Substitutions in a nanobody against a DUF3284 domain-containing protein

The target was a DUF3284 domain-containing protein from Companilactobacillus: MKYTYKMKASQEAVYQALMREQLHYFQQFIPGLKKLRPRVEINKKLQTKQSKKSVDTTIKVSEIKQPELYIQEADSSNGHIVQTFNIVKTGETCELVYSEDMYTIKGGAKRSYGLLTPLYKYSFNSACKKRGIYLDKVALERFTKSESKI

The starting nanobody, numbered sequentially along its chain, was: QVQLQESGGGLVQAGGSLRLSCATSTHLFDLLDMAWFRQAPGKEREFVAVLSWDGGIADYANSVKNRFTISRDNAKNTVYLQMNSLKPEDTAVYYCAARTFGPSAGGYIDFTNWGQGTQVTVSS

Predicted complex (target, then binder):
């Protein structure tokens, strides 16, 4: 699944906004964390809509390449998910290209997406749009120079 | 750093109704997915309802479907849970949850901010 959002902010500003928000997320589980880097990971219990039981899930940072790439992975007994944030420079602005790839196990075959109902596809696009709007707003408000008007 | 405060819990007889409220403290409320969870003593916290940031998706646990309704009022930065036809099995502490920003865990319910909870007790 892939979604592209056209940003008003610059590539670097969007990168900084993304890192700020992801650091905040991981800090809720690792309060002393100062900076995101590859191999940072957390464990948490997550529940699906189809299951009454929580599933132990490892969420980790896989790759960071400033200012263009952030990869996060989720791993559980239910499978493996790779979440890719690619910030593609387009002149003075950029596009955020977000993708999710699901696998049967870590390093396994790509999964048939039984969760790719029309409702799941709508939910995916809605979540990606929200994320794009949110990051663009943070990038413009906090990481764009004051003389640069939007 | 969204702060959430639930209210509206209490004691009610079976078959009765309650409306829970969750006030938030953010200028970004209209970009939050909002949810309700509940936890009975000795049990794991369980999903109740979710409402997307744009209002386009509402979904419910099977045990509350057609009895509970989640809604939001963006002008008041508030999400609601209308609970009708209450049963003793609905007795729990109810928690409001918000998803600010963060990657979805591929169909997992993953919320980042939580209220302190409000007690709902349904007597027979």

All structures and binding outcomes were predictions drawn from a modeled interface, and none was measured.

According to the prediction, the L31->D + I109->Q variant bound far worse than the starting design. L31 in CDR1 had rested against target K130, I133 and Y134, and I109 in CDR3 against target K49. The variant could not be placed reliably, so the loss of nonpolar packing was only a plausible cause.

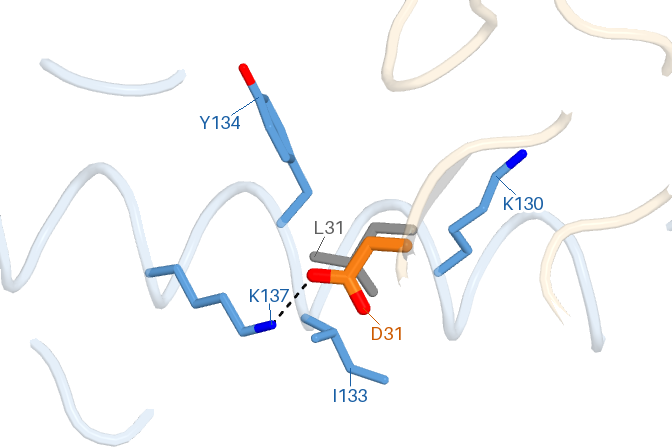
L31->D near target K130, I133, Y134 and K137, with the old side chain gray, the new one orange and target residues blue. Here and below, any dashes link polar atoms that lie close in one sampled model; a bond that most other predictions lack is treated as absent in the text.

G56->F + S104->R was expected to leave binding about as it was. In CDR2, F56 lay against target Y122, which glycine had only grazed, and in CDR3, R104 made closer contact with target Q83. The added contact brought no net benefit, and the pair was not kept.

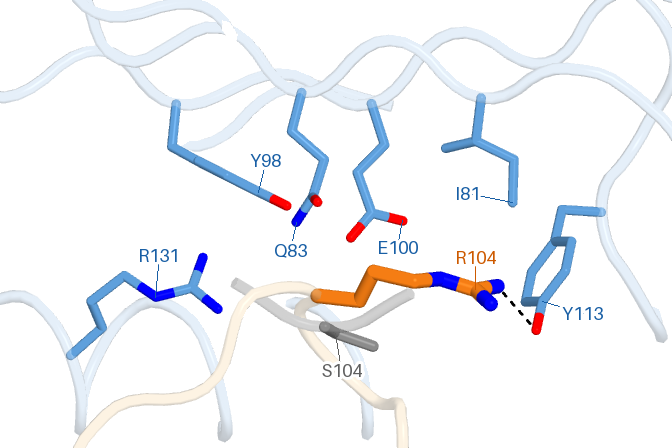
S104->R near target Q83, Y98, E100 and R131.

D54->T + Y108->S was a large predicted regression from the starting design. D54 in CDR2 had hydrogen-bonded to target S126, while Y108 in CDR3 had contacted target L46, T48 and I81 and hydrogen-bonded to S76. No dependable complex emerged, though serine was probably too small to replace the ring.

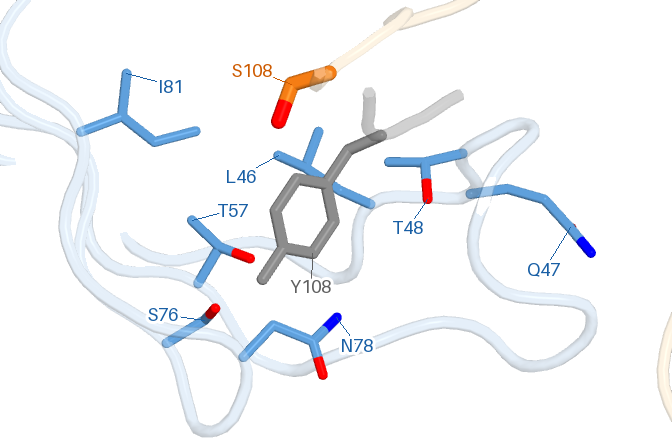
Y108->S near target L46, T48, S76 and I81.

With T100->I + S104->R included, the nanobody was predicted to outbind the starting design, and it became the current lead. In CDR3, I100 kept the backbone hydrogen bond to target K130 and added nonpolar contact with Y134. R104 met target I81 and formed a backbone hydrogen bond with R131. Together these gains apparently outweighed losses that included binder Y108's contacts with target S76 and I81.

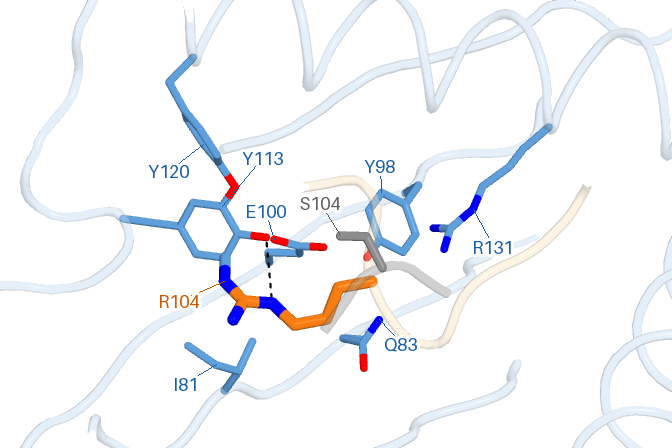
S104->R near target I81, Q83, E100 and R131.

In the prediction, the R104->S + G107->I variant bound worse than the current lead. S104 traded arginine's contacts for a hydrogen bond to target E100, while I107 in CDR3 reached target I81 and M102, and binder Y108 recovered its lost contacts. These mixed changes did not clearly explain the decline.

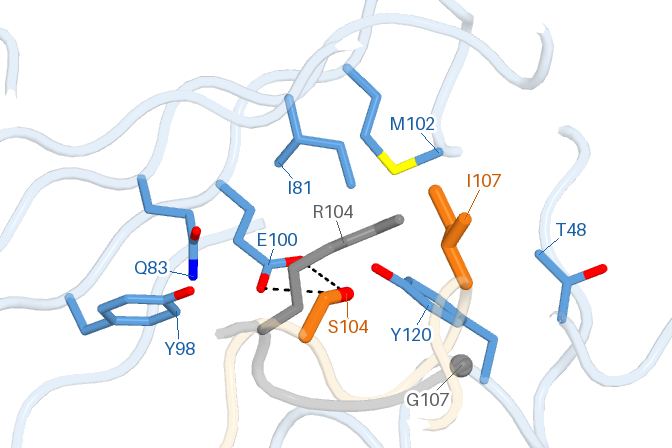
R104->S + G107->I near target I81, E100 and M102.

D59->Y + F101->K + Y108->E was expected to weaken binding greatly. D59 in CDR2 had only brushed target K49, but in CDR3, F101 had sat against target E21, R131 and L135, and Y108 against target L46 and T48. The variant had no reliable placement; charged side chains probably suited the two aromatic sites poorly.

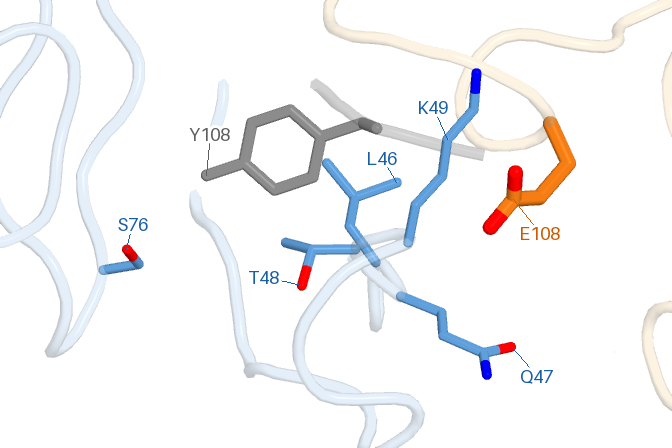
Y108->E, with the variant superimposed on the earlier design's pose, near target L46, T48 and S76.

D33->N + P103->Y was a modeled step back from the current lead. Neutral N33 in CDR1 gave up the salt bridge to target K130. Y103 in CDR3 spread onto target L46 and A74, but its backbone hydrogen bond to Q83 disappeared, as did that between binder G102 and target R131. Broader packing seemingly did not repay the lost polar bonds.

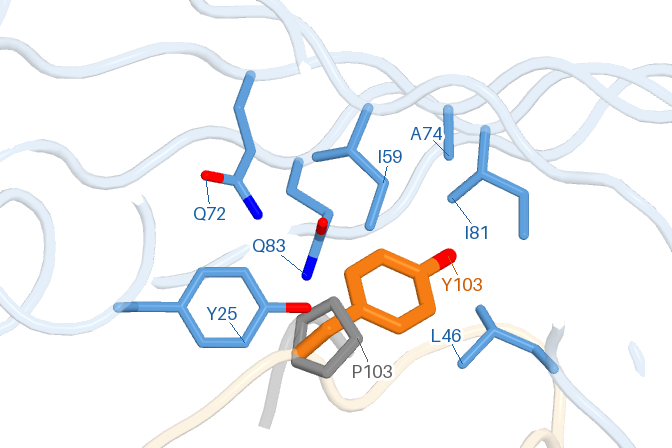
P103->Y near target Y25, L46, I59, A74 and Q83.

Carrying R99->I + R104->S + G107->I, the nanobody was predicted to outbind the current lead, and replaced it. I107 paired backbones with target K49 and nestled against I81, M102, L115 and Y120. Because the other two substitutions had fared worse without it, R99->I in CDR3 made the difference in this background. It kept the backbone hydrogen bond to target K130 while removing a positive charge beside that lysine, which probably relieved repulsion.

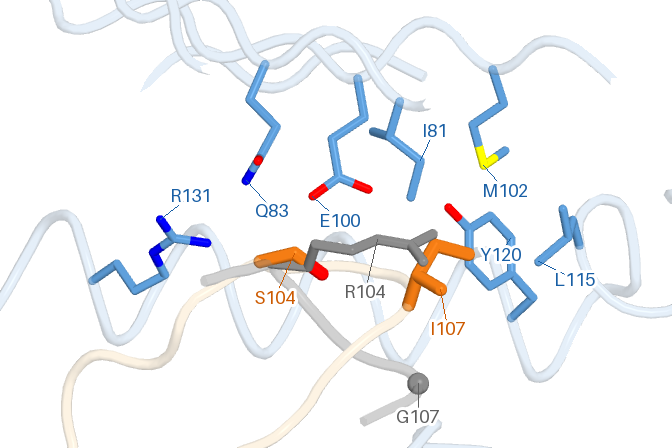
R104->S + G107->I near target I81, M102, L115 and Y120.

According to the prediction, the A105->V + G106->D variant bound worse than the current lead. In CDR3, V105 stayed against target Y98 and F124 but lost a backbone hydrogen bond to K49. D106 gained a hydrogen bond to target Y120 but placed a negative charge beside E100, where glycine had made a backbone hydrogen bond. Repulsion may have contributed.

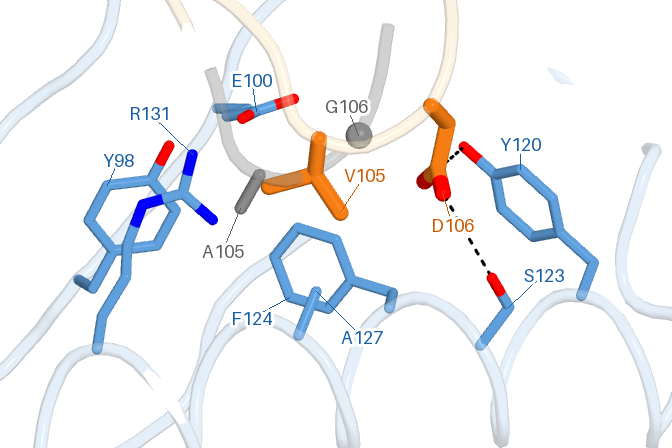
A105->V + G106->D near target Y98, E100, Y120 and F124.

L31->Y + I109->L was expected to weaken binding. Y31 retained leucine's contacts and added target K137 and a backbone hydrogen bond to K130. L109 kept its backbone pairing with target Q47 but no longer packed against it. Losses elsewhere, including binder P103's contact with target L46, may also have offset the gains in CDR1.

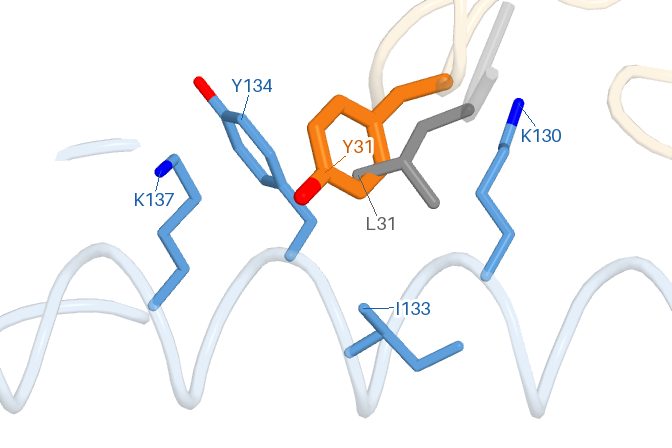
L31->Y near target K130, I133, Y134 and K137.

I100->L + S104->P + I107->T was a computed regression from the current lead. L100 stayed against target Y134 but lost the backbone hydrogen bond to K130, and P104, like serine, made only marginal contact. T107 still paired with the backbone of target K49 but gave up I81, M102, L115 and Y120, suggesting that threonine was too small and polar for that patch.

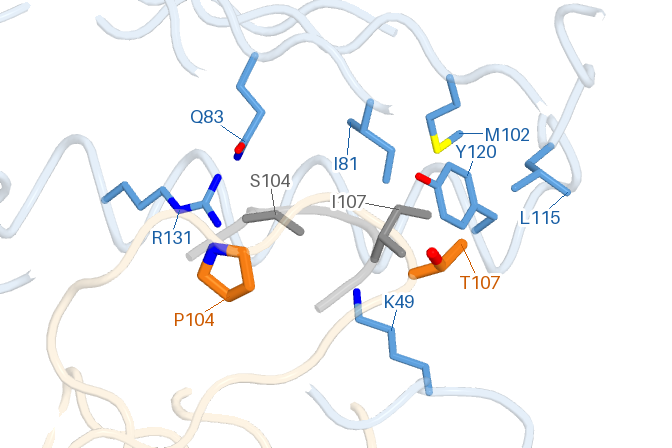
I107->T + S104->P near target K49, I81, M102, L115 and Y120.

With D33->E + G56->D included, the nanobody was predicted to underperform the current lead by a wide margin. E33 kept its charge yet lost the salt bridge to target K130, suggesting that side-chain length mattered. D56 gained a hydrogen bond to target Y122, although replacing a flexible glycine may have carried its own cost.

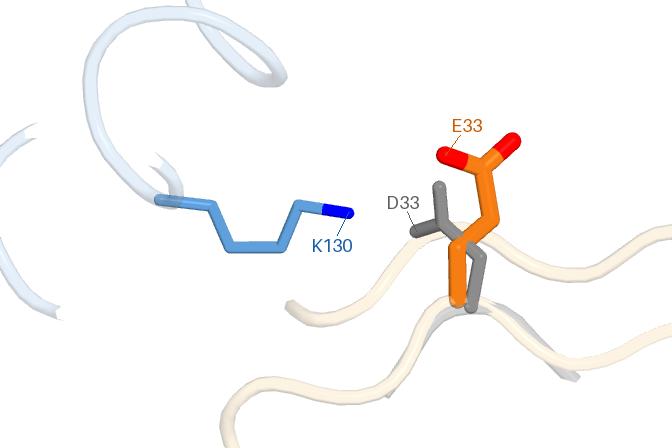
D33->E beside target K130.

In the prediction, the L28->I + I109->Y variant bound better than the current lead, and both substitutions were carried forward. I28 in CDR1 still contacted target Y134 and K137, and Y109 kept isoleucine's interactions with target Q47 and K49, so the local contacts did not explain the gain. Small shifts elsewhere may have helped, including new backbone hydrogen bonds from binder L31 and Y60 to target K130 and K52, respectively.

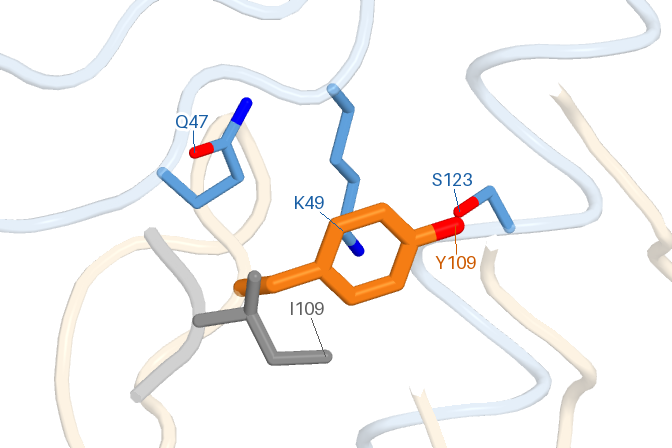
I109->Y near target Q47, K49 and S123.

I28->L + S104->K was expected to weaken binding relative to the current lead. L28 kept contact with target Y134 but lost K137, while K104 exchanged contact with target L46 for backbone hydrogen bonds to Q83 and Y98. Binder F111 also lost its backbone hydrogen bond to target K44. Either substitution could have been responsible.

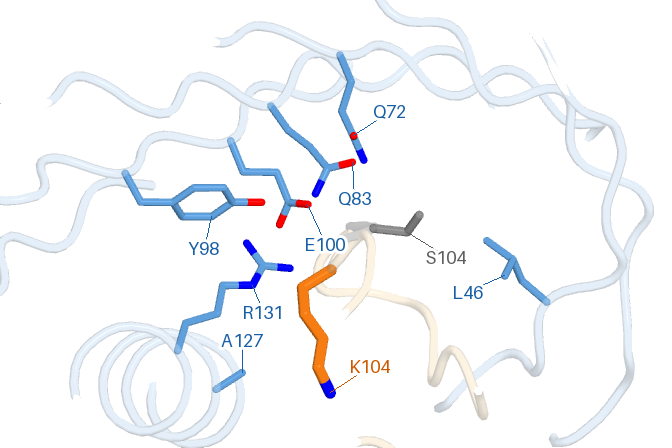
S104->K near target L46, Q83, Y98 and E100.

D54->Y + Y109->Q + F111->H was a steep predicted regression from the current lead. D54 had hydrogen-bonded to target S126, and the CDR3 aromatics Y109 and F111 had both leaned on target Q47. The variant gave no trustworthy complex, so disruption of these contacts could only be inferred.

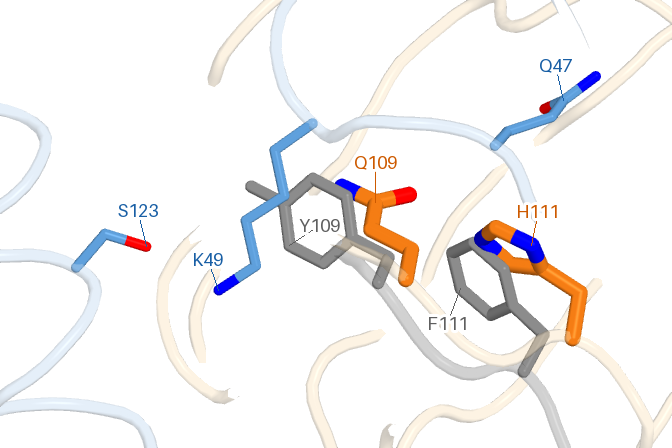
Y109->Q + F111->H near target Q47, K49 and S123.

Carrying D110->I + T112->S, the nanobody was predicted to fall far short of the current lead. In CDR3, I110 still touched target Y25 and L46 but could form neither the salt bridge to K44 nor the hydrogen bond to Y25. The smaller S112 lost contact with target Y25. The remaining packing apparently could not replace these interactions.

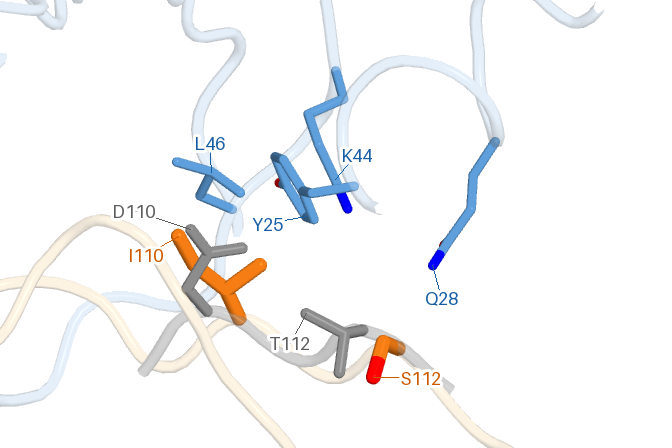
D110->I + T112->S near target Y25, Q28, K44 and L46.

The best design carried L28->I + R99->I + T100->I + G107->I + I109->Y and was predicted, with a confidently modeled interface, to bind far better than the starting nanobody: QVQLQESGGGLVQAGGSLRLSCATSTHIFDLLDMAWFRQAPGKEREFVAVLSWDGGIADYANSVKNRFTISRDNAKNTVYLQMNSLKPEDTAVYYCAAIIFGPSAGIYYDFTNWGQGTQVTVSS

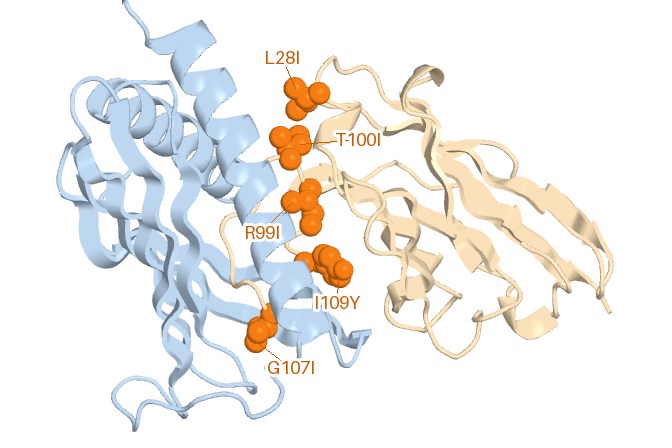
The final complex, with the target pale blue, the nanobody pale orange and side chains that differ from the start as orange spheres.

Overall, the predictions favored an interface carried mainly by CDR3. They favored uncharged isoleucine at binder position 99 beside target K130, isoleucine at 100 against target Y134 and, when accompanied by I99, isoleucine at 107 against target I81, M102 and Y120. The best design placed aromatic F101 against target L18, Y134 and L135, and aromatic Y108, Y109 and F111 along the target's K44 to K49 stretch. It kept compact residues from G102 to G106, and hydrophobic I28, L31 and W53 on the target helix bearing K130 and Y134.

The predictions also favored keeping aspartate at binder positions 33, 54 and 110, paired with target K130, S126 and K44, respectively. They disfavored like charges beside target K130 or E100, broken salt bridges, and polar replacements for the aromatic and aliphatic contacts, and added bulk did not reliably help. Apart from R99->I, these preferences were inferred from substitutions made in combination.